# Nanobody designs against a DUF5615 family PIN-like protein from Rubrivirga

Target sequence: MHVLLDENVDRKLKRSFDPQHEVVTVREHGWSGKKNGDLLRSAEAEFDVMVTLDKSMQHQQNLPAYDLAVVLITARSNKRSAIEPAMPNVNRVLLTVEPGRLYVIAA

Starting nanobody, numbered sequentially along the chain: DVQLVESGGGLVQPGGSLRLSCAASGDIPRIYSMGWYRQAPGKQRELVATITNRGTINYADSVKGRFTISRDNAKNTVYLQMNSLRPEDTAVYYCNAFIETRDGIVYAYWGQGTLVTVSS

The predicted pose of the binder on its target:
């Protein structure tokens, strides 16, 4: 999978992805500061899935219109240690993601 | 609301067998994946076996050739056949599933766990 990590995701989380995935952060891709709608439209052209911590994604009603799957990790904080417990399930869901679907994984 | 209920755990001697079941119940429009994790005392929860709605199966290296995952889609149930059990397989086994709810969002669900003890 070609995976985009949203801007607020610690880049060291890349190490927790299975090696078959190509993982790039919003910052590394040069998209710092892109807002949700612009980010989704830009990401659908180049990526299979976006991984985010932004809980507002649960209310994104137009997500089915994008050729992009979204994985939301819900955790107590944005710290890598709080997020890493979700990574086994993130890696598993990446095997079954469908465009325009939201997947919510609690850490 | 969705519930996962595991069963089939227990005490077994080394070399023995157990079959675990996990049934998903509630309002379940679509199951994307089901699987088994385990956690031994003082250790991190680890993947054991998974099966997707497309039939892709994955096993942890430590259980390959001894454990078999299977699914009954009509019953929303996943099974884990555990053969040639070893003391190192002793753990609480947790069912996990990715299930679409009526809002179109896919959530991860966990069962409460079932204890497997492999001991003389």

All structures and binding effects here are computed estimates that only experiments could confirm.

## Design 1: N96->P

With N96->P in the sequence, predicted affinity was lower than for the starting nanobody, which remained the reference. N96, in the binder's CDR3, had hydrogen-bonded to and packed against R92 on a target helix. Proline has no polar side chain and constrains the backbone, either of which may explain why the variant could not be placed reliably on the target.

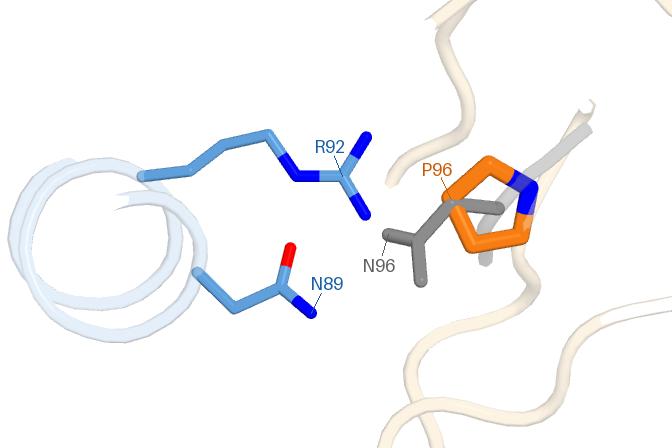
N96->P laid onto the earlier design's pose near target N89 and R92, with the old side chain gray, the new one orange and target residues blue. Throughout, dashed lines are the polar contacts of just the one model drawn; the description keeps to bonds found in a majority of the models.

## Design 2: G104->Q

The G104->Q variant was predicted to bind more tightly and became the reference. This CDR3 glycine had only grazed target R101. Glutamine reached toward target P64 and L102 as well, but all these contacts were faint and do not clearly explain the gain.

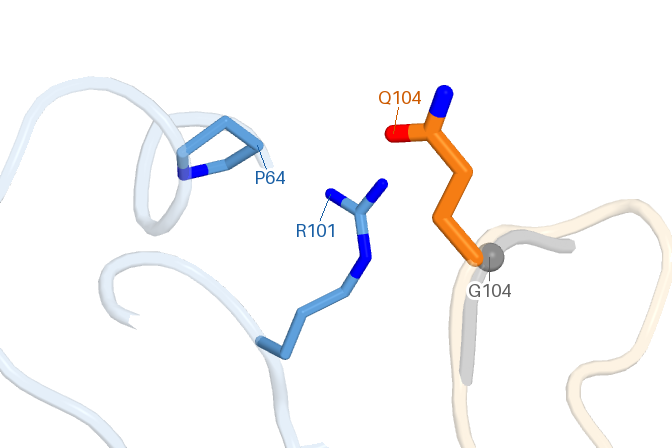
G104->Q near target P64 and R101.

## Design 3: Y32->H

Y32->H appeared to improve binding in the model and was carried forward. The CDR1 tyrosine had packed against target T96, E98 and Y103 and hydrogen-bonded to E98 and R101. Histidine stayed against E98 and Y103 and formed its hydrogen bond with Y103 instead. The smaller polar ring may have fitted better where the target's loop meets its strand, even with fewer partners.

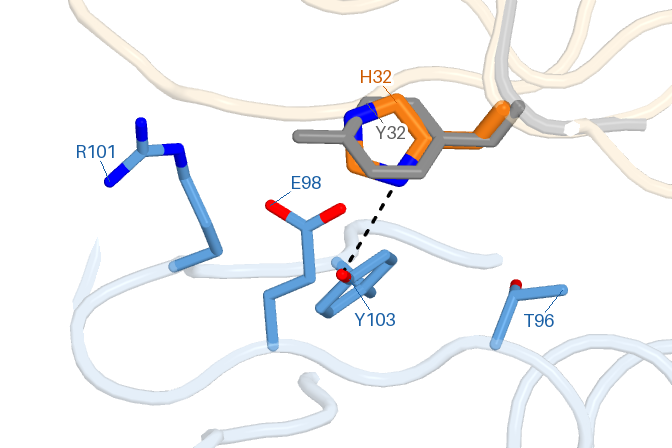
Y32->H among target T96, E98, R101 and Y103.

## Design 4: S33->L/T52->N

Predicted binding with S33->L/T52->N improved, and both changes entered the reference. In CDR1, S33 had hydrogen-bonded to target R92, whereas leucine packed against R92 and T96. In CDR2, asparagine kept the packing that T52 had made on target T96 and added a hydrogen bond to it. Leucine suits the nonpolar stem of an arginine, and an amide suits a threonine hydroxyl, but neither change was tested alone.

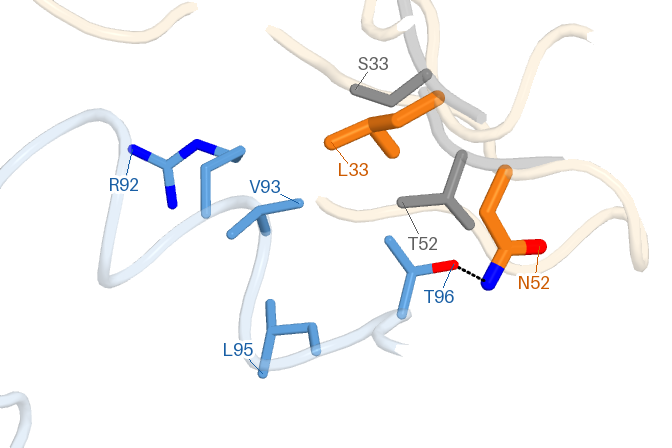
S33->L/T52->N beside target R92, V93, L95 and T96.

## Design 5: H32->Q/F98->R

H32->Q/F98->R greatly weakened predicted binding and was dropped. No dependable binding position emerged. Binder H32 had rested on target E98 and Y103, and F98 in CDR3 had packed against target N89, V93 and I105. Arginine would bring a charge to that partly nonpolar patch, near target R92, while glutamine would remove the ring beside Y103. Either could have been responsible.

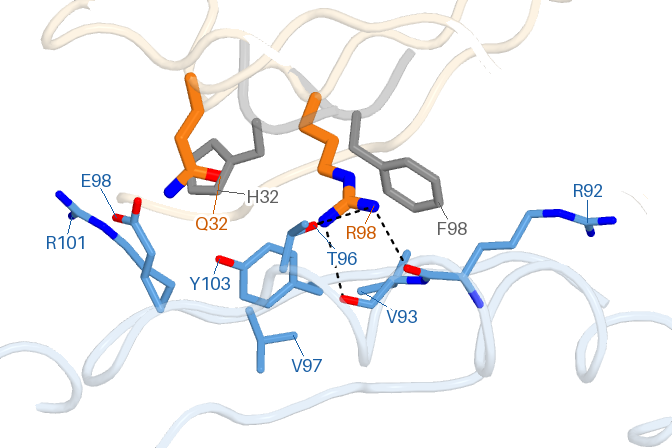
H32->Q/F98->R near target R92, V93, E98 and Y103.

## Design 6: H32->Y/Q104->G

The interface with H32->Y/Q104->G was predicted to be far poorer, so the reference stood. The changes removed histidine's contacts with target E98 and Y103 and glutamine's packing on target R101, and the model found no trustworthy arrangement. Both restored starting residues that had been compatible with a modelled complex. Their effect may therefore have depended on the binder's newer L33 and N52.

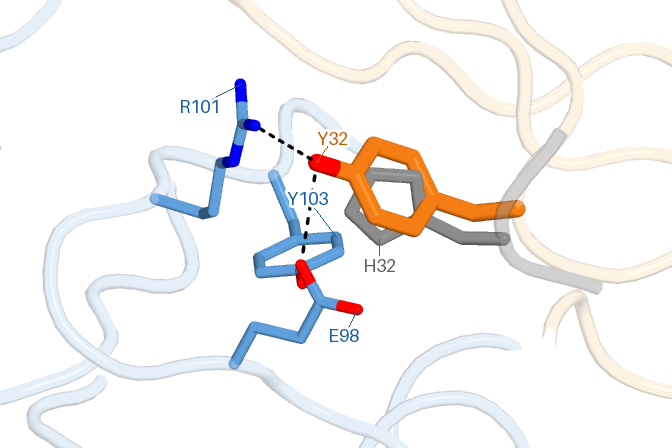
H32->Y near target E98, R101 and Y103.

## Design 7: E100->Q/Y107->L

Once E100->Q/Y107->L was introduced, expected affinity fell sharply, and neither change was kept. In CDR3, glutamine still packed on target R101 but replaced E100's salt bridge with a neutral hydrogen bond. Leucine packed on target V104 as Y107 had. Elsewhere, binder N58 met target R92, and binder N52 lost its hydrogen bond to target T96. The missing charge pair was a plausible cause, though not an isolated one.

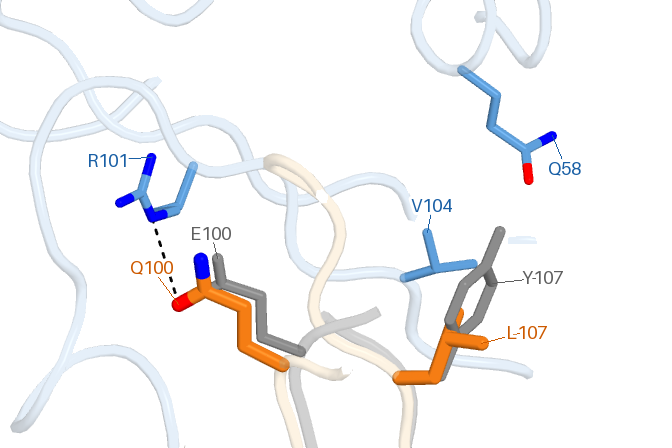
E100->Q/Y107->L with target Q58, R101 and V104.

## Design 8: V106->M

The V106->M variant was predicted to bind far less tightly and was discarded. V106 in CDR3 had made backbone-to-backbone hydrogen bonds with target L102 and V104, pairing along the target's strand while its side chain packed on Y103. With methionine, the complex could not be modelled with confidence. Valine's short, branched side chain favors strand geometry, and the longer, flexible replacement may have disturbed that pairing.

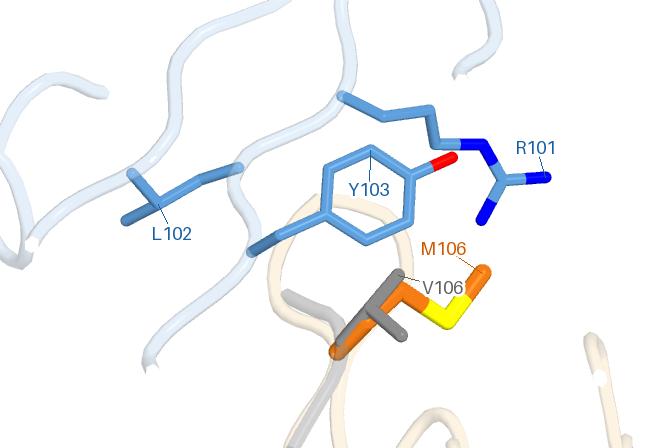
V106->M beside target R101, L102 and Y103.

## Design 9: E100->L

E100->L appeared to impair modelled binding severely and was not retained. Leucine still packed on target R101 but could not form the salt bridge. Binder N52 came away from target T96, and binder Q104 from R101. New contacts from binder H32, I105 and V106, to the target's T96 backbone, V104 and R101 respectively, did not compensate. This single change suggested that position 100 needed its negative charge, in keeping with design 7.

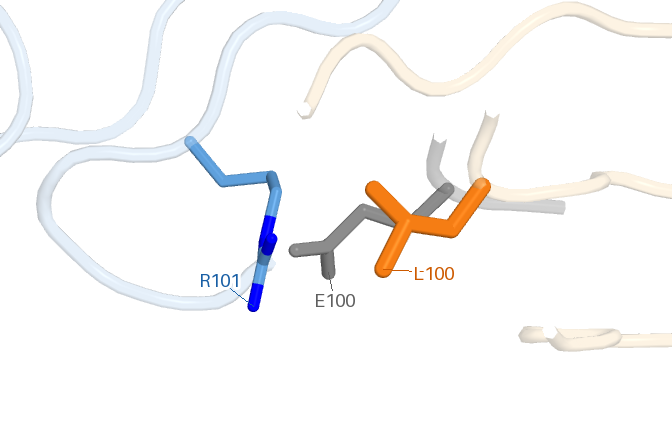
E100->L next to target R101.

## Design 10: R30->N/Y107->H

Predicted binding with R30->N/Y107->H worsened greatly, leaving the reference in place. R30 in CDR1 had formed a salt bridge with E98 in the target's loop, despite lying near the like-charged target R101. Asparagine made no lasting contact. Histidine at binder position 107 still packed on target V104. The lost salt bridge was the more visible difference, but the histidine may also have contributed.

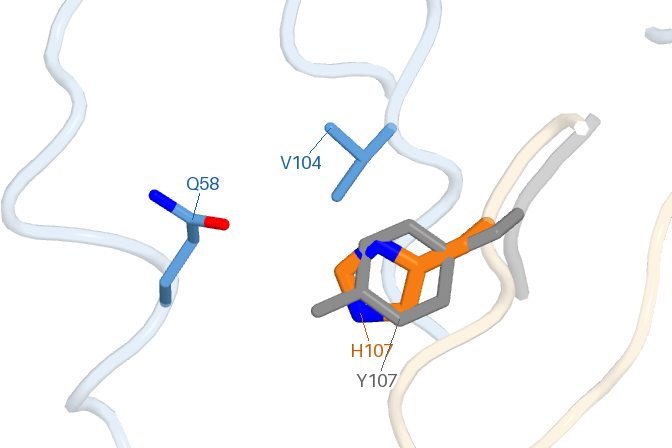
Y107->H near target Q58 and V104.

## Design 11: N53->D/Q104->G

N53->D/Q104->G left predicted binding about unchanged and was not adopted. In CDR2, N53 had hydrogen-bonded to target E98, and aspartate put a negative charge beside that glutamate. Glycine exchanged Q104's packing on target R101 for a backbone hydrogen bond to it. Binder H32 also lost its contacts with target E98 and Y103. Gains and losses may have cancelled, and the result showed that glycine at 104 could be tolerated despite design 6.

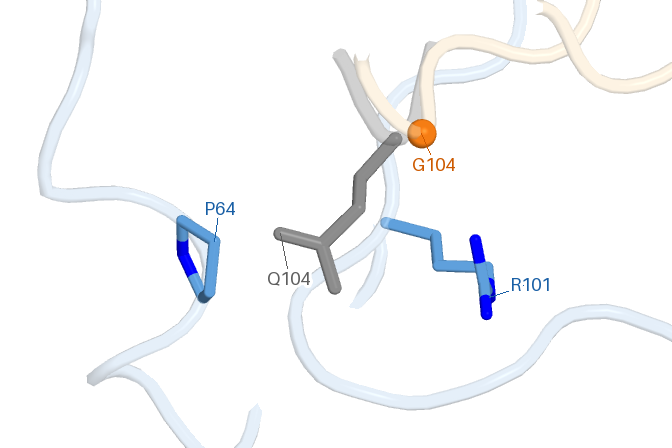
Q104->G near target P64 and R101.

## Design 12: L33->P

The computed interface for L33->P was much worse than that of the reference, and leucine stayed. It had packed on target R92 and T96, while proline reached only T96. Binder N52 also lost its hydrogen bond to T96. Proline was probably too short to cover this helix face and may have distorted the CDR1 backbone.

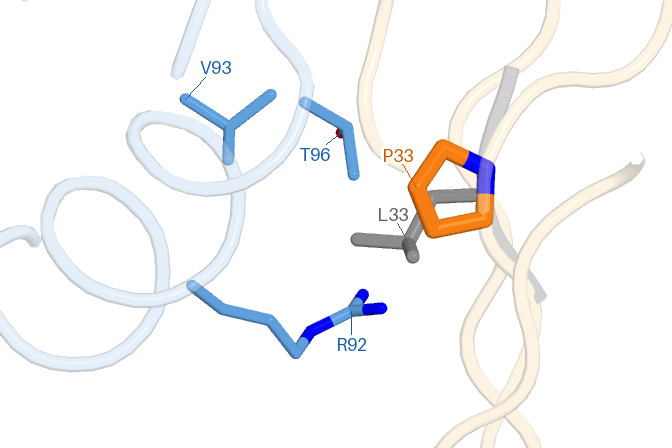
L33->P facing target R92, V93 and T96.

## Design 13: Y107->D

With Y107->D in place, predicted affinity was far lower, and the change was rejected. Tyrosine had packed on target V104, which aspartate scarcely reached. A new backbone hydrogen bond between binder Q104 and target L102 did not offset the loss. A charged carboxylate was probably a poor neighbor for the nonpolar valine.

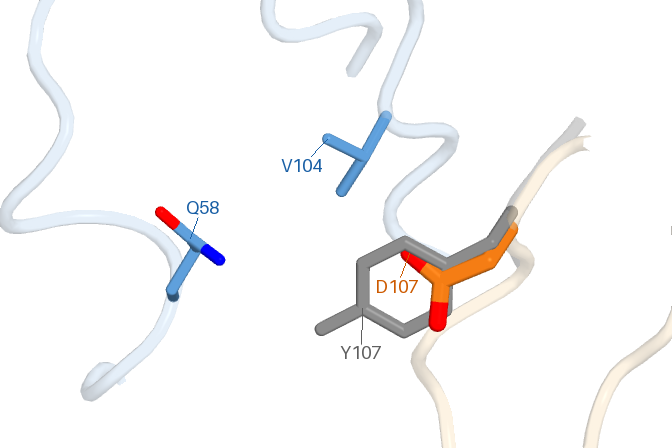
Y107->D near target Q58 and V104.

## Design 14: N58->V/Q104->G

The N58->V/Q104->G variant was expected to bind more tightly and became the reference. In CDR2, N58 had only brushed target R92 and L95, whereas valine packed against R92. Glycine again traded packing on target R101 for a backbone hydrogen bond.

Binder L33, Y37 and A108 gained packing on target V93, P88 and I105 respectively, while binder H32 stopped packing on target E98 and binder E100 on R101. Closer nonpolar contact along the helix may have helped. Because Q104->G was never tested alone on this background, the credit could not be divided.

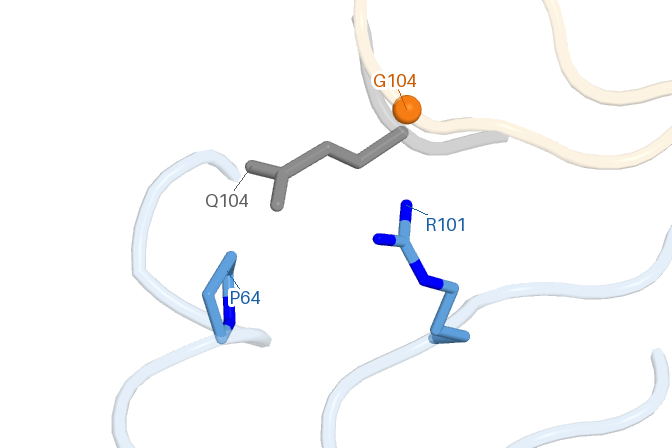
Q104->G beside target P64 and R101.

## Design 15: H32->N/V58->A

H32->N/V58->A appeared to damage predicted binding badly and was set aside. Asparagine hydrogen-bonded to target T96, giving up histidine's packing and hydrogen bond with Y103. Alanine hardly reached target R92, on which valine had packed. Binder L33 and A108 lost their packing on target V93 and I105, and binder N52 its hydrogen bond to T96. Both smaller side chains withdrew contact, so both may have contributed.

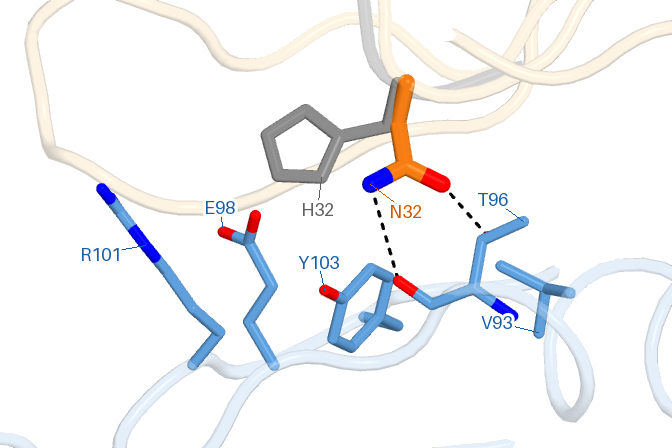
H32->N among target T96, E98, R101 and Y103.

## Design 16: H32->V/T50->Q

Modelled binding with H32->V/T50->Q deteriorated steeply, and the reference held. Valine left target Y103 and only skimmed T96. In CDR2, glutamine kept T50's packing on target R92 and added a hydrogen bond. Binder Y37 and N96 also engaged R92, and binder I105 met target V104. However, binder L33, Y37 and N52 lost their links to target V93, N89 and T96 respectively. Extra contact with R92 apparently could not make up for these losses, although the effects of the changes were not separable.

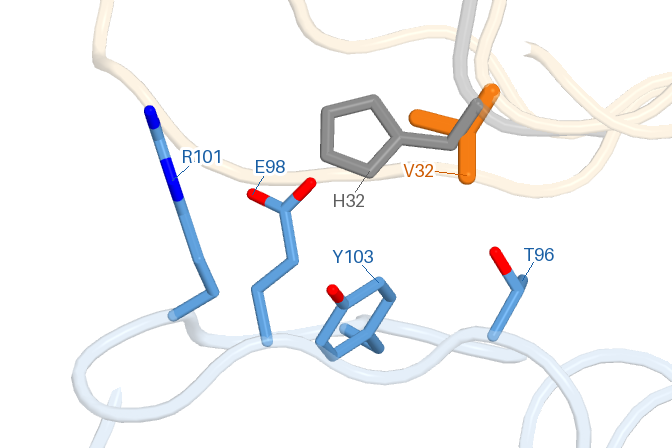
H32->V near target T96, E98, R101 and Y103.

## Design 17: L33->E/V106->Q

L33->E/V106->Q drastically weakened predicted binding and was not carried forward. The model could not settle on a binding position. Glutamate placed a charge where leucine had packed on target R92 and V93. Glutamine replaced the valine that paired with the target's strand and lay against Y103. Like methionine in design 8, it is long and unbranched near the backbone, though here either change could have been at fault.

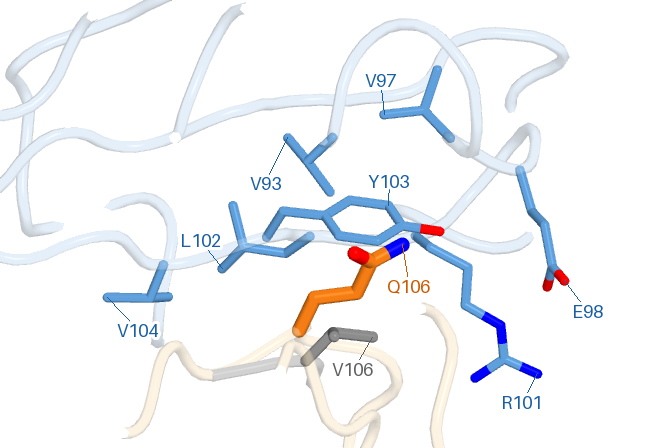
V106->Q laid onto the earlier design's pose near target L102, Y103 and V104.

## Design 18: N96->F/A108->G

The interface with N96->F/A108->G was predicted to be weaker, so neither change stayed. Binder N96 had been hydrogen-bonded to target N89, which phenylalanine only grazed. A108 in CDR3 had paired its backbone with target V104 and packed on target I105, and glycine kept just a faint touch on V104.

Binder Y37 and N53 gained contacts with target N89 and T96, but binder L33 lost its packing on V93 and N52 its hydrogen bond to T96. Binder E100 also drew near the like-charged target E98. A flexible glycine may have loosened the strand pairing, and the missing amide at 96 may have mattered too.

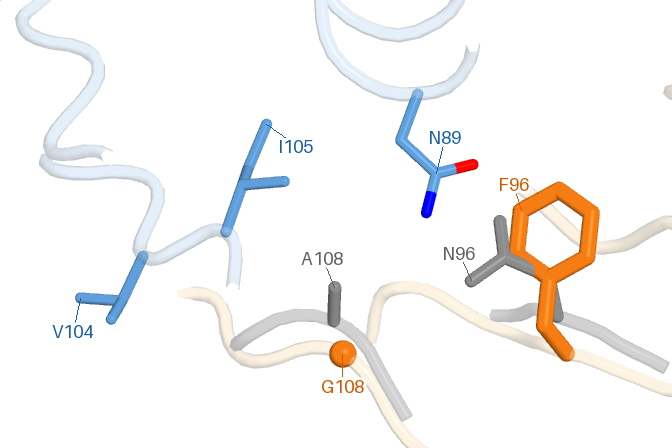
A108->G/N96->F with target N89, V104 and I105.

## Design 19: Y107->V

Once Y107->V was in the sequence, predicted affinity was about the same, and the reference kept tyrosine. Valine made only light contact with target V104, so close packing by a ring did not seem essential. Aspartate had made similarly little contact in design 13 and fared far worse, suggesting that its charge or poor strand preference was the problem.

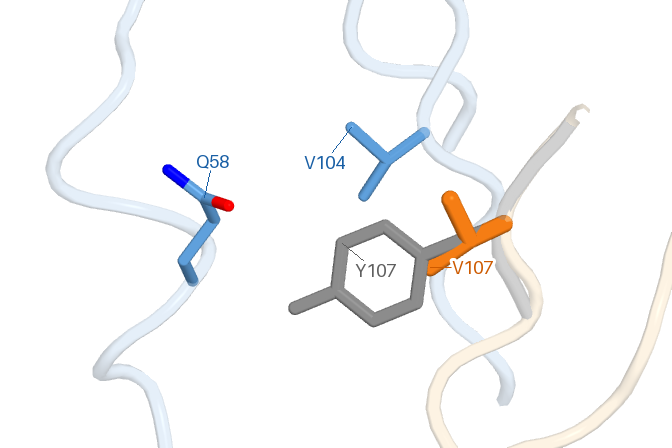
Y107->V near target Q58 and V104.

## Best design and what the target favors

Design 14 was the best overall, with a confidently modelled interface and far better predicted binding than the start. It carried Y32->H/S33->L/T52->N/N58->V, with position 104 back at glycine.

Final sequence: DVQLVESGGGLVQPGGSLRLSCAASGDIPRIHLMGWYRQAPGKQRELVATINNRGTIVYADSVKGRFTISRDNAKNTVYLQMNSLRPEDTAVYYCNAFIETRDGIVYAYWGQGTLVTVSS

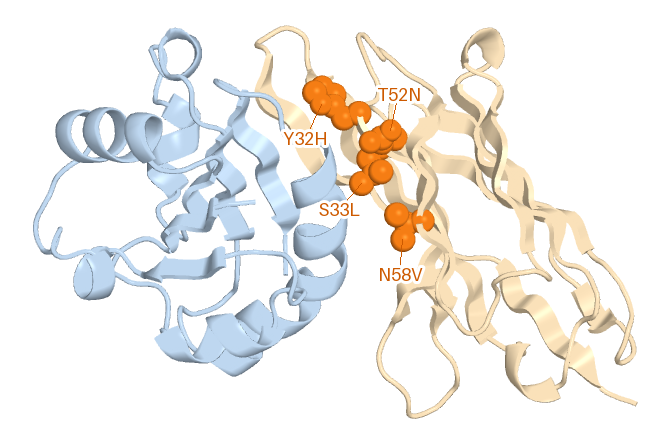
The whole final complex, with the target pale blue, the binder pale orange and side chains that differ from the start as orange spheres.

The predictions favored a CDR3 that paired with the target's strand, using the backbones of binder V106 and A108 against target L102 and V104. Valine was preferred at 106, and the best design kept alanine at 108. Binder position 107 accepted tyrosine or valine.

Along the target's helix, they favored nonpolar cover of R92 and V93 by binder L33, V58 and F98, with hydrogen bonds from binder Y37 and N96 to target N89 and from binder N52 to target T96. Near the loop, they favored histidine at binder position 32 against target Y103, together with salt bridges from binder E100 to target R101 and, less directly tested, from binder R30 to target E98.

Single changes argued against proline at binder positions 33 or 96, methionine at 106, leucine at 100 and aspartate at 107. Paired changes also cautioned against charges at 33 or 98, glycine at 108 and any replacement of H32, without isolating their effects.